# Changing a nanobody against a DUF1330 protein

The target is a DUF1330 domain-containing protein from Pseudomonadota.

Target sequence: MKGYWIILGSAVTDTEAQQEYGRLWGPIAEQYGAKLKVLDPAALVESHTSTRALAVEFDSYAQAKACYADPAYAEAKAMALRAYRREVLIIEGDLG

Starting nanobody, numbered sequentially along the chain: EVQLVESGGGLVQPGGSLRLSCAASGFTFEYYGMSWVRQAPGKGLEWIGVIYFDLDIEYNPSLKSLVTISRDNSKNTLYLQMNSLRAEDTATYYCARDLQFDSSTGRISSGIWGQGTTVTVSS

The two are predicted to dock like this:
């Protein structure tokens, strides 16, 4: 069973923080084998506050949780939260 | 080793279009944000834009109407589509991984860079 981060987010308002998130994310994604799962552009049907949705796939639910809890991700998370507002949930499944 | 190889440059007439490519190897392409930068002869670096790992795109506002950035993660390739080219678009175009752009100062720093591809816009 795969693990997923489902992320709903606003538009980026701090582009320098987003750039730093990207710099920090690359090595973390490599460590955990995290892969962007491309969603239908229309997948976010309605939201009061979010304009986009992302899915990040991990080999397991345990890996998805471990990545989020890793101290290295804590630094990246701080940059993401400066860059835009987001909601993140971690699920187990197989989105295909 | 990380490699970025730009291609698709050449001579083009004013008003023309070109699509530049950047072939990436030596790293897992889809995990990283990728940028385009250009340098006109005798000028400093000018940031064109970035496409992030999550496919969000930011452009230099002064170039946004002239360019389109895209990526194909299945081919490990970054693209720059340029339209309605003018003589002032003559430059060497570089792709870069993990580039930092300071919007308040215009400074470009960091990053792993390709060797560039030259575009000449001339009649």
């Amino acid at each position: 069973m795969k693990g997923y981060w489902i992320i709903l987010g606003s538009a980026v308002t701090d582009t320098e923080a987003q750039q730093e998130y990207g710099r920090l994310w690359g090595p973390i994604a490599e460590q955990y084998g995290a892969k962007l799962k491309v969603l239908d552009p229309a997948a976010l049907v309605e939201s009061h506050t979010s304009t986009r949705a992302l899915a990040v796939e991990f080999d397991s639910y345990a890996q998805a949780k471990a990545c989020y809890a890793d101290p290295a991700y804590a630094e990246a998370k701080a940059m993401a939260l400066r860059a835009y507002r987001r909601e993140v949930l971690i699920i187990e499944g197989d989105l295909g | 080793e990380v490699q970025l190889v730009e291609s698709g440059g050449g001579l083009v007439q004013p008003g023309g279009s070109l699509r530049l490519s950047c072939a990436a190897s030596g790293f897992t392409f889809e995990y990283y944000g990728m940028s385009w930068v250009r340098q006109a002869p005798g000028k400093g670096l000018e940031w064109i834009g970035v496409i992030y790992f999550d496919l969000d795109i930011e452009y230099n506002p002064s170039l946004k109407s002239l360019v389109t950035i895209s990526r194909d993660n299945s081919k490990n390739t970054l693209y720059l589509q340029m339209n309605s080219l003018r003589a002032e678009d003559t430059a060497t175009y570089y792709c870069a991984r993990d580039l930092q752009f300071d919007s308040s100062t215009g400074r470009i720093s960091s990053g792993i860079w390709g060797q560039g591809t030259t575009v000449t816009v001339s009649s």

Every structure and outcome described here comes from computational prediction, with nothing measured.

## Step 1: E30S/Y52W/E58Y

In the starting binder, E30 grazes target K35 and L36, Y52 rests on target Q18 and Q19, and E58 lies against target T15. Changing all three is strongly disfavored by the calculation.

No reliable pose emerges. Two larger rings may crowd the binder's CDR2 loop, but there are no contacts to check that against.

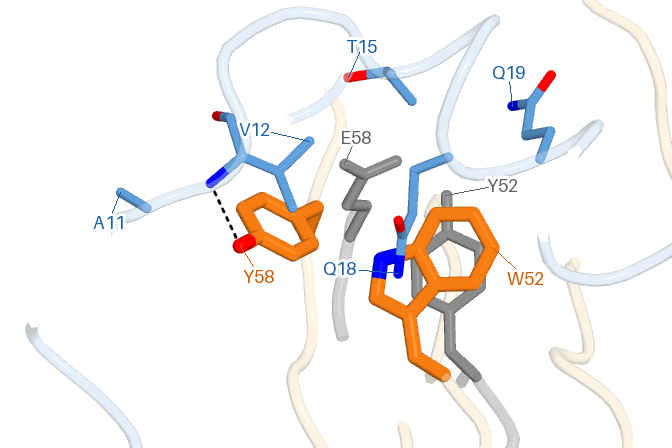
Y52W/E58Y near target T15, Q18 and Q19, with old side chains gray, new ones orange and target residues blue. Throughout, dashed lines are the polar contacts of just the one model drawn; only those that persist from model to model count as bonds in the text.

## Step 2: Y32N/Y52Q/D102N

Binder Y32 touches target G26 and hydrogen-bonds to target E30, Y52 covers target Q18 and Q19, and D102 sits near the like charge of target E16. The calculation disfavors this set, so the starting design stays.

The variant cannot be placed with confidence. Losing two aromatic surfaces may outweigh any relief from removing the charge.

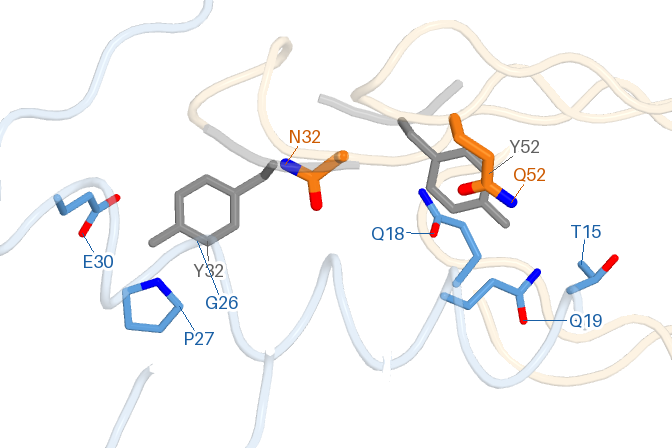
Y52Q/Y32N with target Q18, Q19, G26 and E30.

## Step 3: D102S

Only binder D102 changes, the CDR3 acid beside target E16. Serine is favored by the calculation, and this design becomes the running best.

S102 hydrogen-bonds to target E16, while binder L55 loses its contact with target L36. The likely benefit is that a small hydroxyl can partner the carboxylate that aspartate repelled.

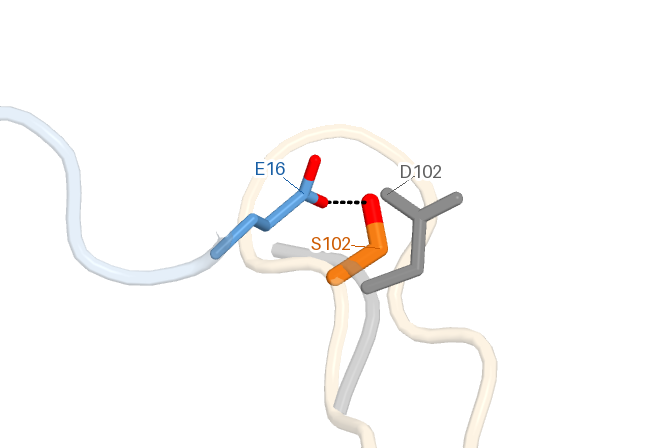
D102S beside target E16.

## Step 4: E58Y/F101Y

Binder E58 lies against target T15, and F101 hydrogen-bonds through its backbone to target Q19. The pair is disfavored by the calculation.

Y101 keeps the backbone bond, but Y58 only brushes target V12, and binder F53 loses target Y21. That lost packing may outweigh gains elsewhere, including a salt bridge from binder D56 to target R52.

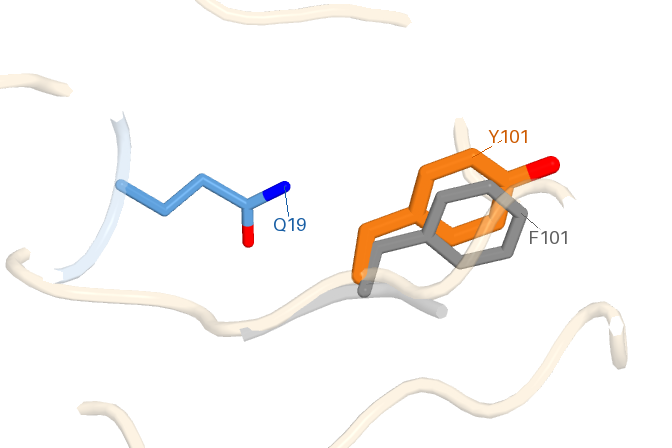
F101Y beside target Q19.

## Step 5: Y32G/Y52T/F53L

Three binder rings are replaced: Y32 on target G26, P27 and E30, Y52 on target Q18 and Q19, and F53 on target Y21 and W25. The calculation disfavors the result.

Its pose is uncertain. The smaller residues plausibly cover too little of the target's helical surface.

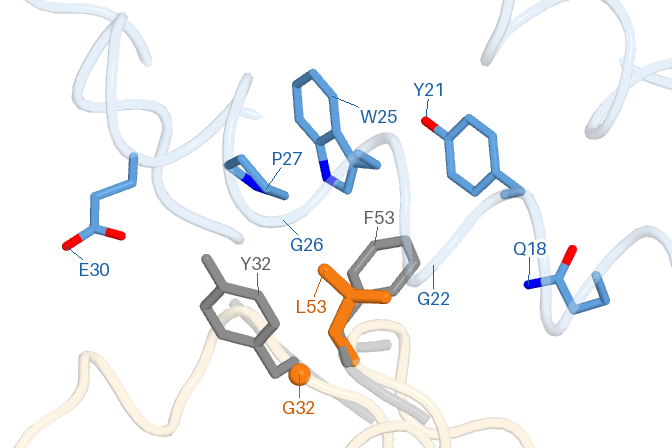
F53L/Y32G with target Y21, W25, G26 and E30.

## Step 6: Q100L/F101Y/S103P

Binder Q100 skims target Q19, E20 and R23, F101 has its backbone bond to target Q19, and S103 just reaches target E16. Favored by the calculation, all three changes join the running best.

L100 makes only light contact, Y101 preserves the bond, and P103 settles against target T15 and E16. Added packing or a stiffer CDR3 could be responsible, though no single change can take the credit.

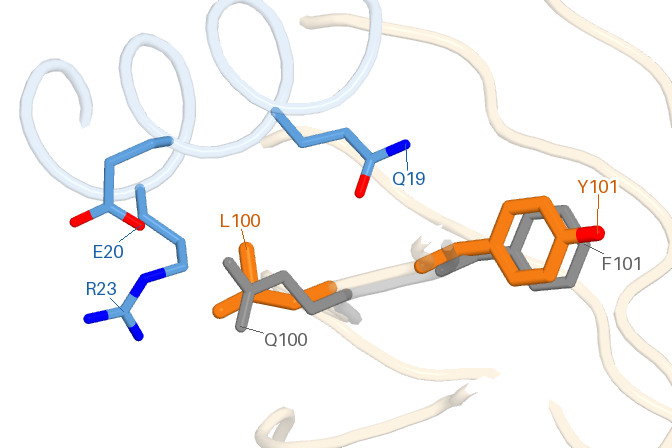
Q100L/F101Y with target Q19, E20 and R23.

## Step 7: Y52G/E58Y/S110M

Binder Y52 rests on target Q18 and Q19, E58 now hydrogen-bonds to target T15, and S110 has no lasting contact. The calculation favors this combination, making it the running best.

G52 gives up the tyrosine's contacts, but Y58 lies against target V12 and T15, and M110 meets target R23. Binder F53 adds target G22, while binder T28 and D54 gain hydrogen bonds to target E30 and Q18, respectively. E58Y accompanied a large ring at position 52 in steps 1 and 4, so glycine may make room for it.

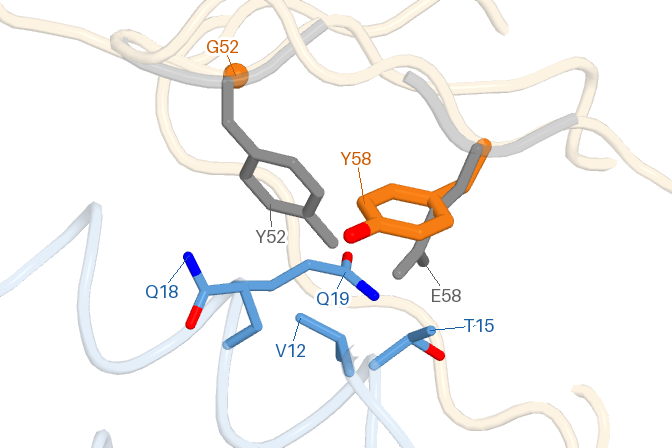
E58Y/Y52G with target V12, T15, Q18 and Q19.

## Step 8: Y31I/L100Y

Binder Y31 covers target A29, E30 and A34, hydrogen-bonding to the backbone of the last. Binder L100 now leans on target Q19 and E20. This pair is heavily disfavored by the calculation.

The prediction settles on no dependable pose. Isoleucine lacks tyrosine's reach and hydroxyl, and a ring may fit poorly at position 100.

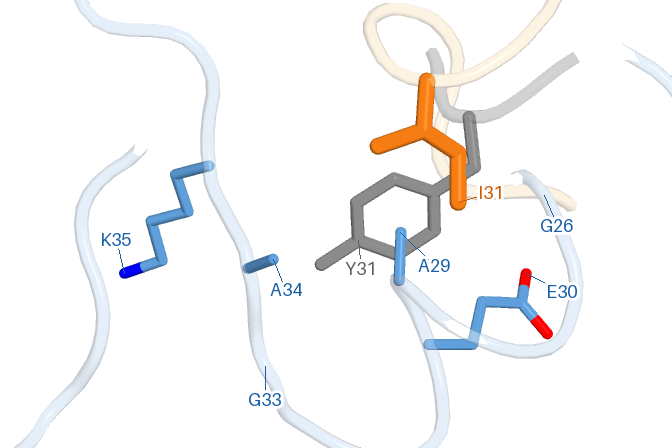
Y31I near target A29, E30 and A34.

## Step 9: Y58E/S104R/S109G

Binder Y58 sits on target V12 and T15, whereas S104 and S109 have no regular partners on the target. The calculation disfavors the set by a wide margin.

E58 only grazes the tyrosine's partners, and R104 and G109 find none. Binder D56 loses a salt bridge to target R52, and binder Y32 and L100 lose some packing, suggesting a disturbance across the interface.

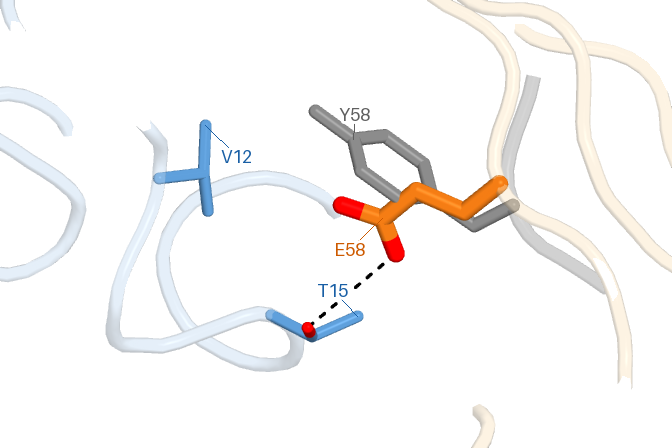
Y58E beside target V12 and T15.

## Step 10: Y58E/Y101F/P103S

Three binder positions revert: Y58 on target V12 and T15, Y101 with its backbone bond to target Q19, and P103, now in faint contact with target T15 and E16. The reversal is disfavored by the calculation.

F101 keeps the bond and S103 brushes target E16. E58 retains target T15 but not V12, and the bridge from binder D56 to target R52 disappears. Those losses may explain the result.

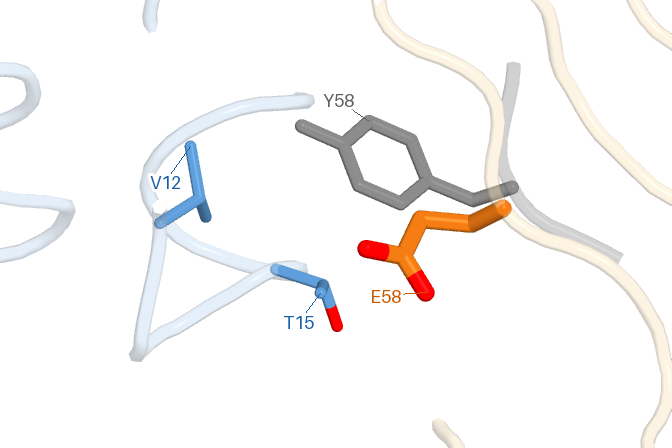
Y58E with target V12 and T15.

## Step 11: Y31F/Y32A/D54S

Binder Y31, Y32 and D54 hydrogen-bond to the target's A34 backbone, E30 and Q18, respectively, and both rings also supply packing. The calculation strongly disfavors replacing them.

F31 lies along target W25, A29 and A34 through L36 without the hydrogen bond, A32 loses contact, and S54 bonds to target R52. The new contacts apparently cannot make up for the old ones.

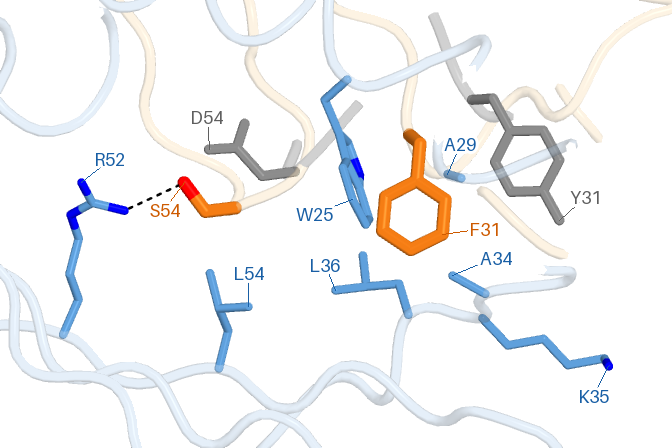
Y31F/D54S with target W25, A29, A34 and R52.

## Step 12: D98L/Y101L

Binder D98 lies against target R23, and the backbone of Y101 bonds to target Q19. The two leucines are sharply disfavored by the calculation.

No trustworthy pose results. Leucine could still offer a backbone bond, so removing an acid beside arginine is a plausible cause, though losing the ring may also matter.

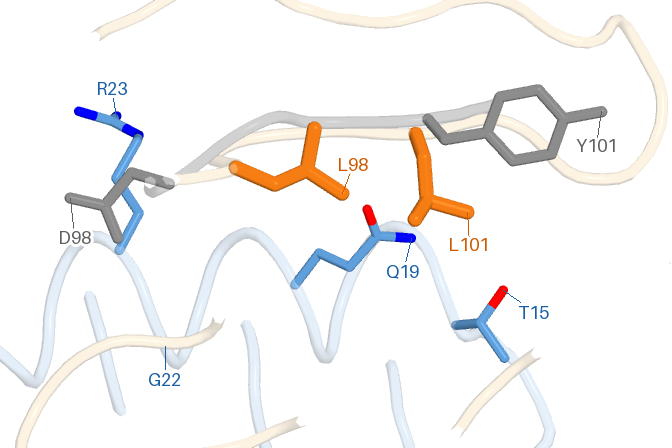
Y101L/D98L overlaid on the earlier pose, near target Q19 and R23.

## Step 13: D56T/L99Q/L100M

Binder D56 forms the salt bridge with target R52, L99 grazes target Q19, and L100 rests on target Q19 and E20. This trio is disfavored by the calculation.

Q99 and M100 keep their predecessors' contacts. Neutral T56 cannot form the bridge, and binder T28 loses its hydrogen bond to target E30, so the cost may lie in polar contacts.

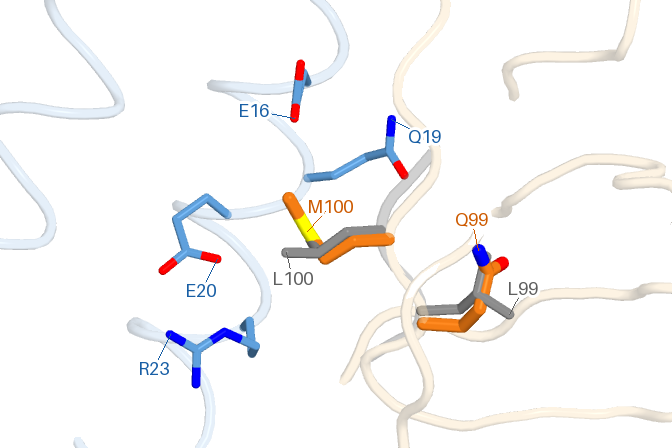
L100M/L99Q with target Q19, E20 and R23.

## Step 14: Y58E/Y101F/S102D

Binder Y58 contacts target V12 and T15, Y101 bonds to target Q19, and S102 bonds to target E16. Here the calculation strongly disfavors restoring the starting residues.

As in step 10, F101 keeps its backbone bond while packing on target V12 and the bridge to target R52 vanish. D102 also puts a negative charge back beside target E16, a likely extra penalty given step 3.

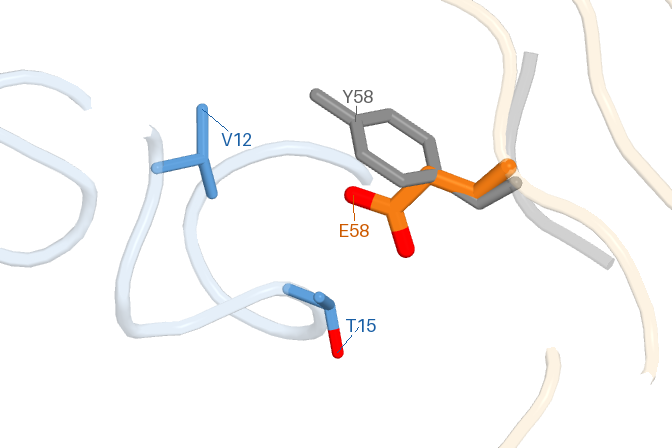
Y58E near target V12 and T15.

## Step 15: L99G/P103S

Both binder residues make only glancing contact, L99 with target Q19 and P103 with target T15 and E16. The pair is favored by the calculation and enters the running best.

G99 has no persistent contact, but S103 hydrogen-bonds to target E16 through both backbone and side chain. Binder Y58 gains target Q19, although CDR1 loses some packing and the bond from its Y31 to target A34. P103S was also in step 10 without those E16 bonds, so glycine may help the loop adjust.

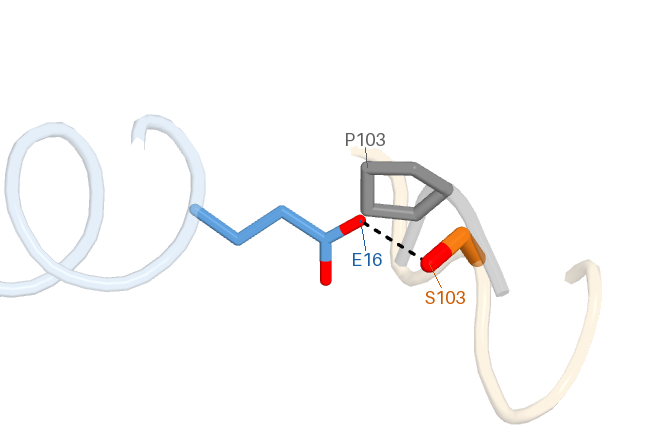
P103S beside target E16, with the earlier binder overlaid on the variant's pose.

## Step 16: Y32R/F53V/L100H

Binder Y32 covers target G26 and P27 and bonds to target E30. F53 rests on target Y21, G22 and W25, and L100 on target Q19 and R23. The calculation heavily disfavors these changes.

H100 keeps the leucine's partners, but R32 loses contact and V53 scarcely reaches the target. Broad rings probably suit this stretch because its glycines leave the helix backbone exposed.

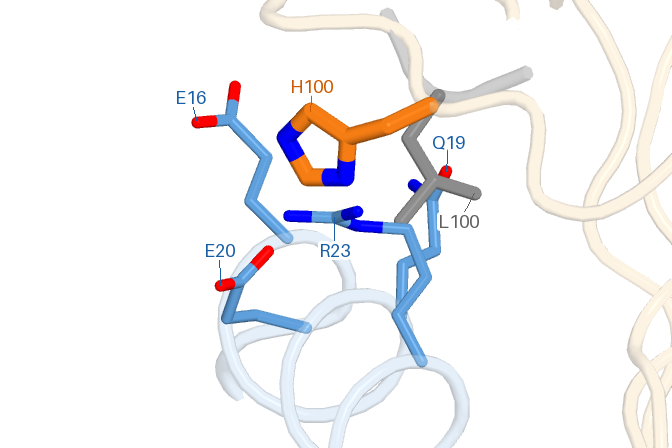
L100H with target Q19 and R23.

## Step 17: E30S/L100Y/Y101F

Binder E30 has no stable contact, L100 lies on target Q19 and R23, and Y101 now just brushes target E16. The variant is strongly disfavored by the calculation.

Y100 trades target R23 for a hydrogen bond to target E16, and F101 makes a backbone bond to target Q19. Binder D54 and D56 gain bridges to target R52, while binder T28 and Y58 lose target E30 and Q19, respectively. These mixed contacts do not explain so large a drop.

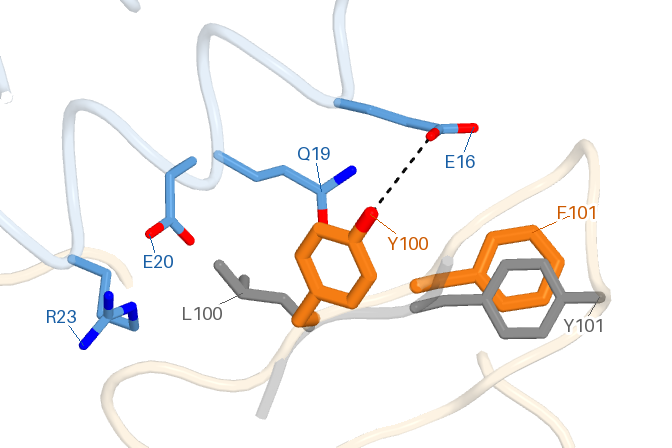
L100Y/Y101F with target E16, Q19 and R23.

## Step 18: Y31R/D56Y/D98V

Binder Y31 rests on target A29 and E30, D56 has no consistent partner, and D98 meets target R23. By a large margin, the calculation disfavors this set.

The binder's placement is unresolved. As in steps 8 and 12, losing the ring at 31 or the acid at 98 may be responsible.

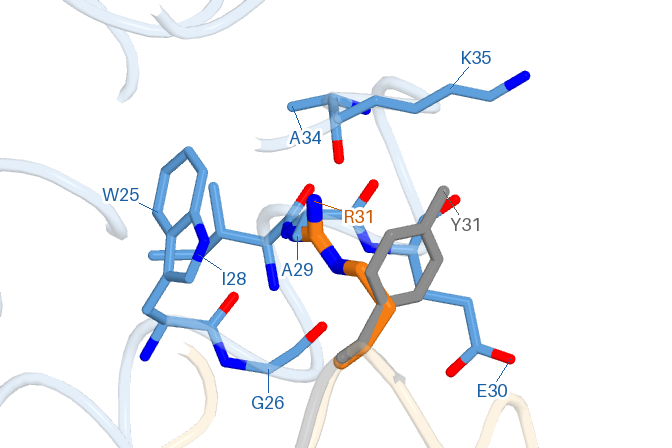
Y31R overlaid on the earlier pose, near target A29, E30 and A34.

## The final design

The overall best comes from step 15 and carries Y52G/E58Y/L99G/Q100L/F101Y/D102S/S110M, with position 103 back at serine. The calculation strongly favors it over the start, with moderate confidence in the predicted interface.

Final sequence: EVQLVESGGGLVQPGGSLRLSCAASGFTFEYYGMSWVRQAPGKGLEWIGVIGFDLDIYYNPSLKSLVTISRDNSKNTLYLQMNSLRAEDTATYYCARDGLYSSSTGRISMGIWGQGTTVTVSS

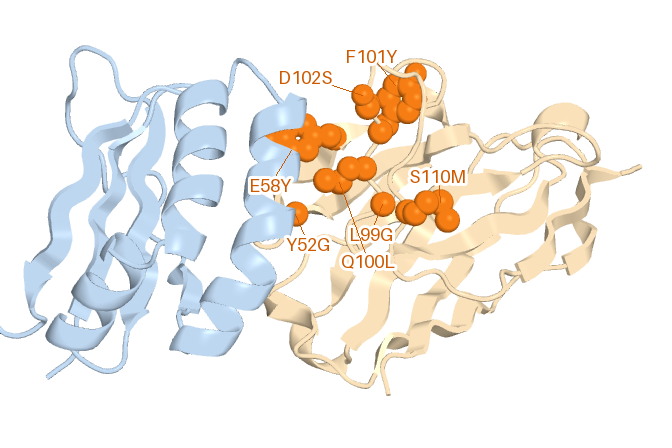
The final complex, with the target pale blue, the binder pale orange and side chains that differ from the start as orange spheres.

## What this target wants

The predictions favor aromatic side chains along the target's helical surface from T15 to E30. Binder Y31 covers target A29 and E30, Y32 covers target G26 and P27, and F53 meets target Y21, G22 and W25. Binder Y58 lies on target T15 and Q19, and is favored only in designs that also have glycine at 52. Aliphatic residues fill in, with binder V50 on target Q19 and L100 on target Q19 and R23.

Near the target's acids, the predictions favor hydroxyls: binder T28 and Y32 for target E30, and serine at binder 102 or 103 for target E16. Target R23 has an acidic neighbor in binder D98.

The clearest thing to avoid is aspartate at binder 102, the only position changed alone. Designs that replace binder Y31, Y32, F53 or D98, return Y58 to glutamate, or put a ring at 100 are also all disfavored, though each of those lessons rests on changes made in combination.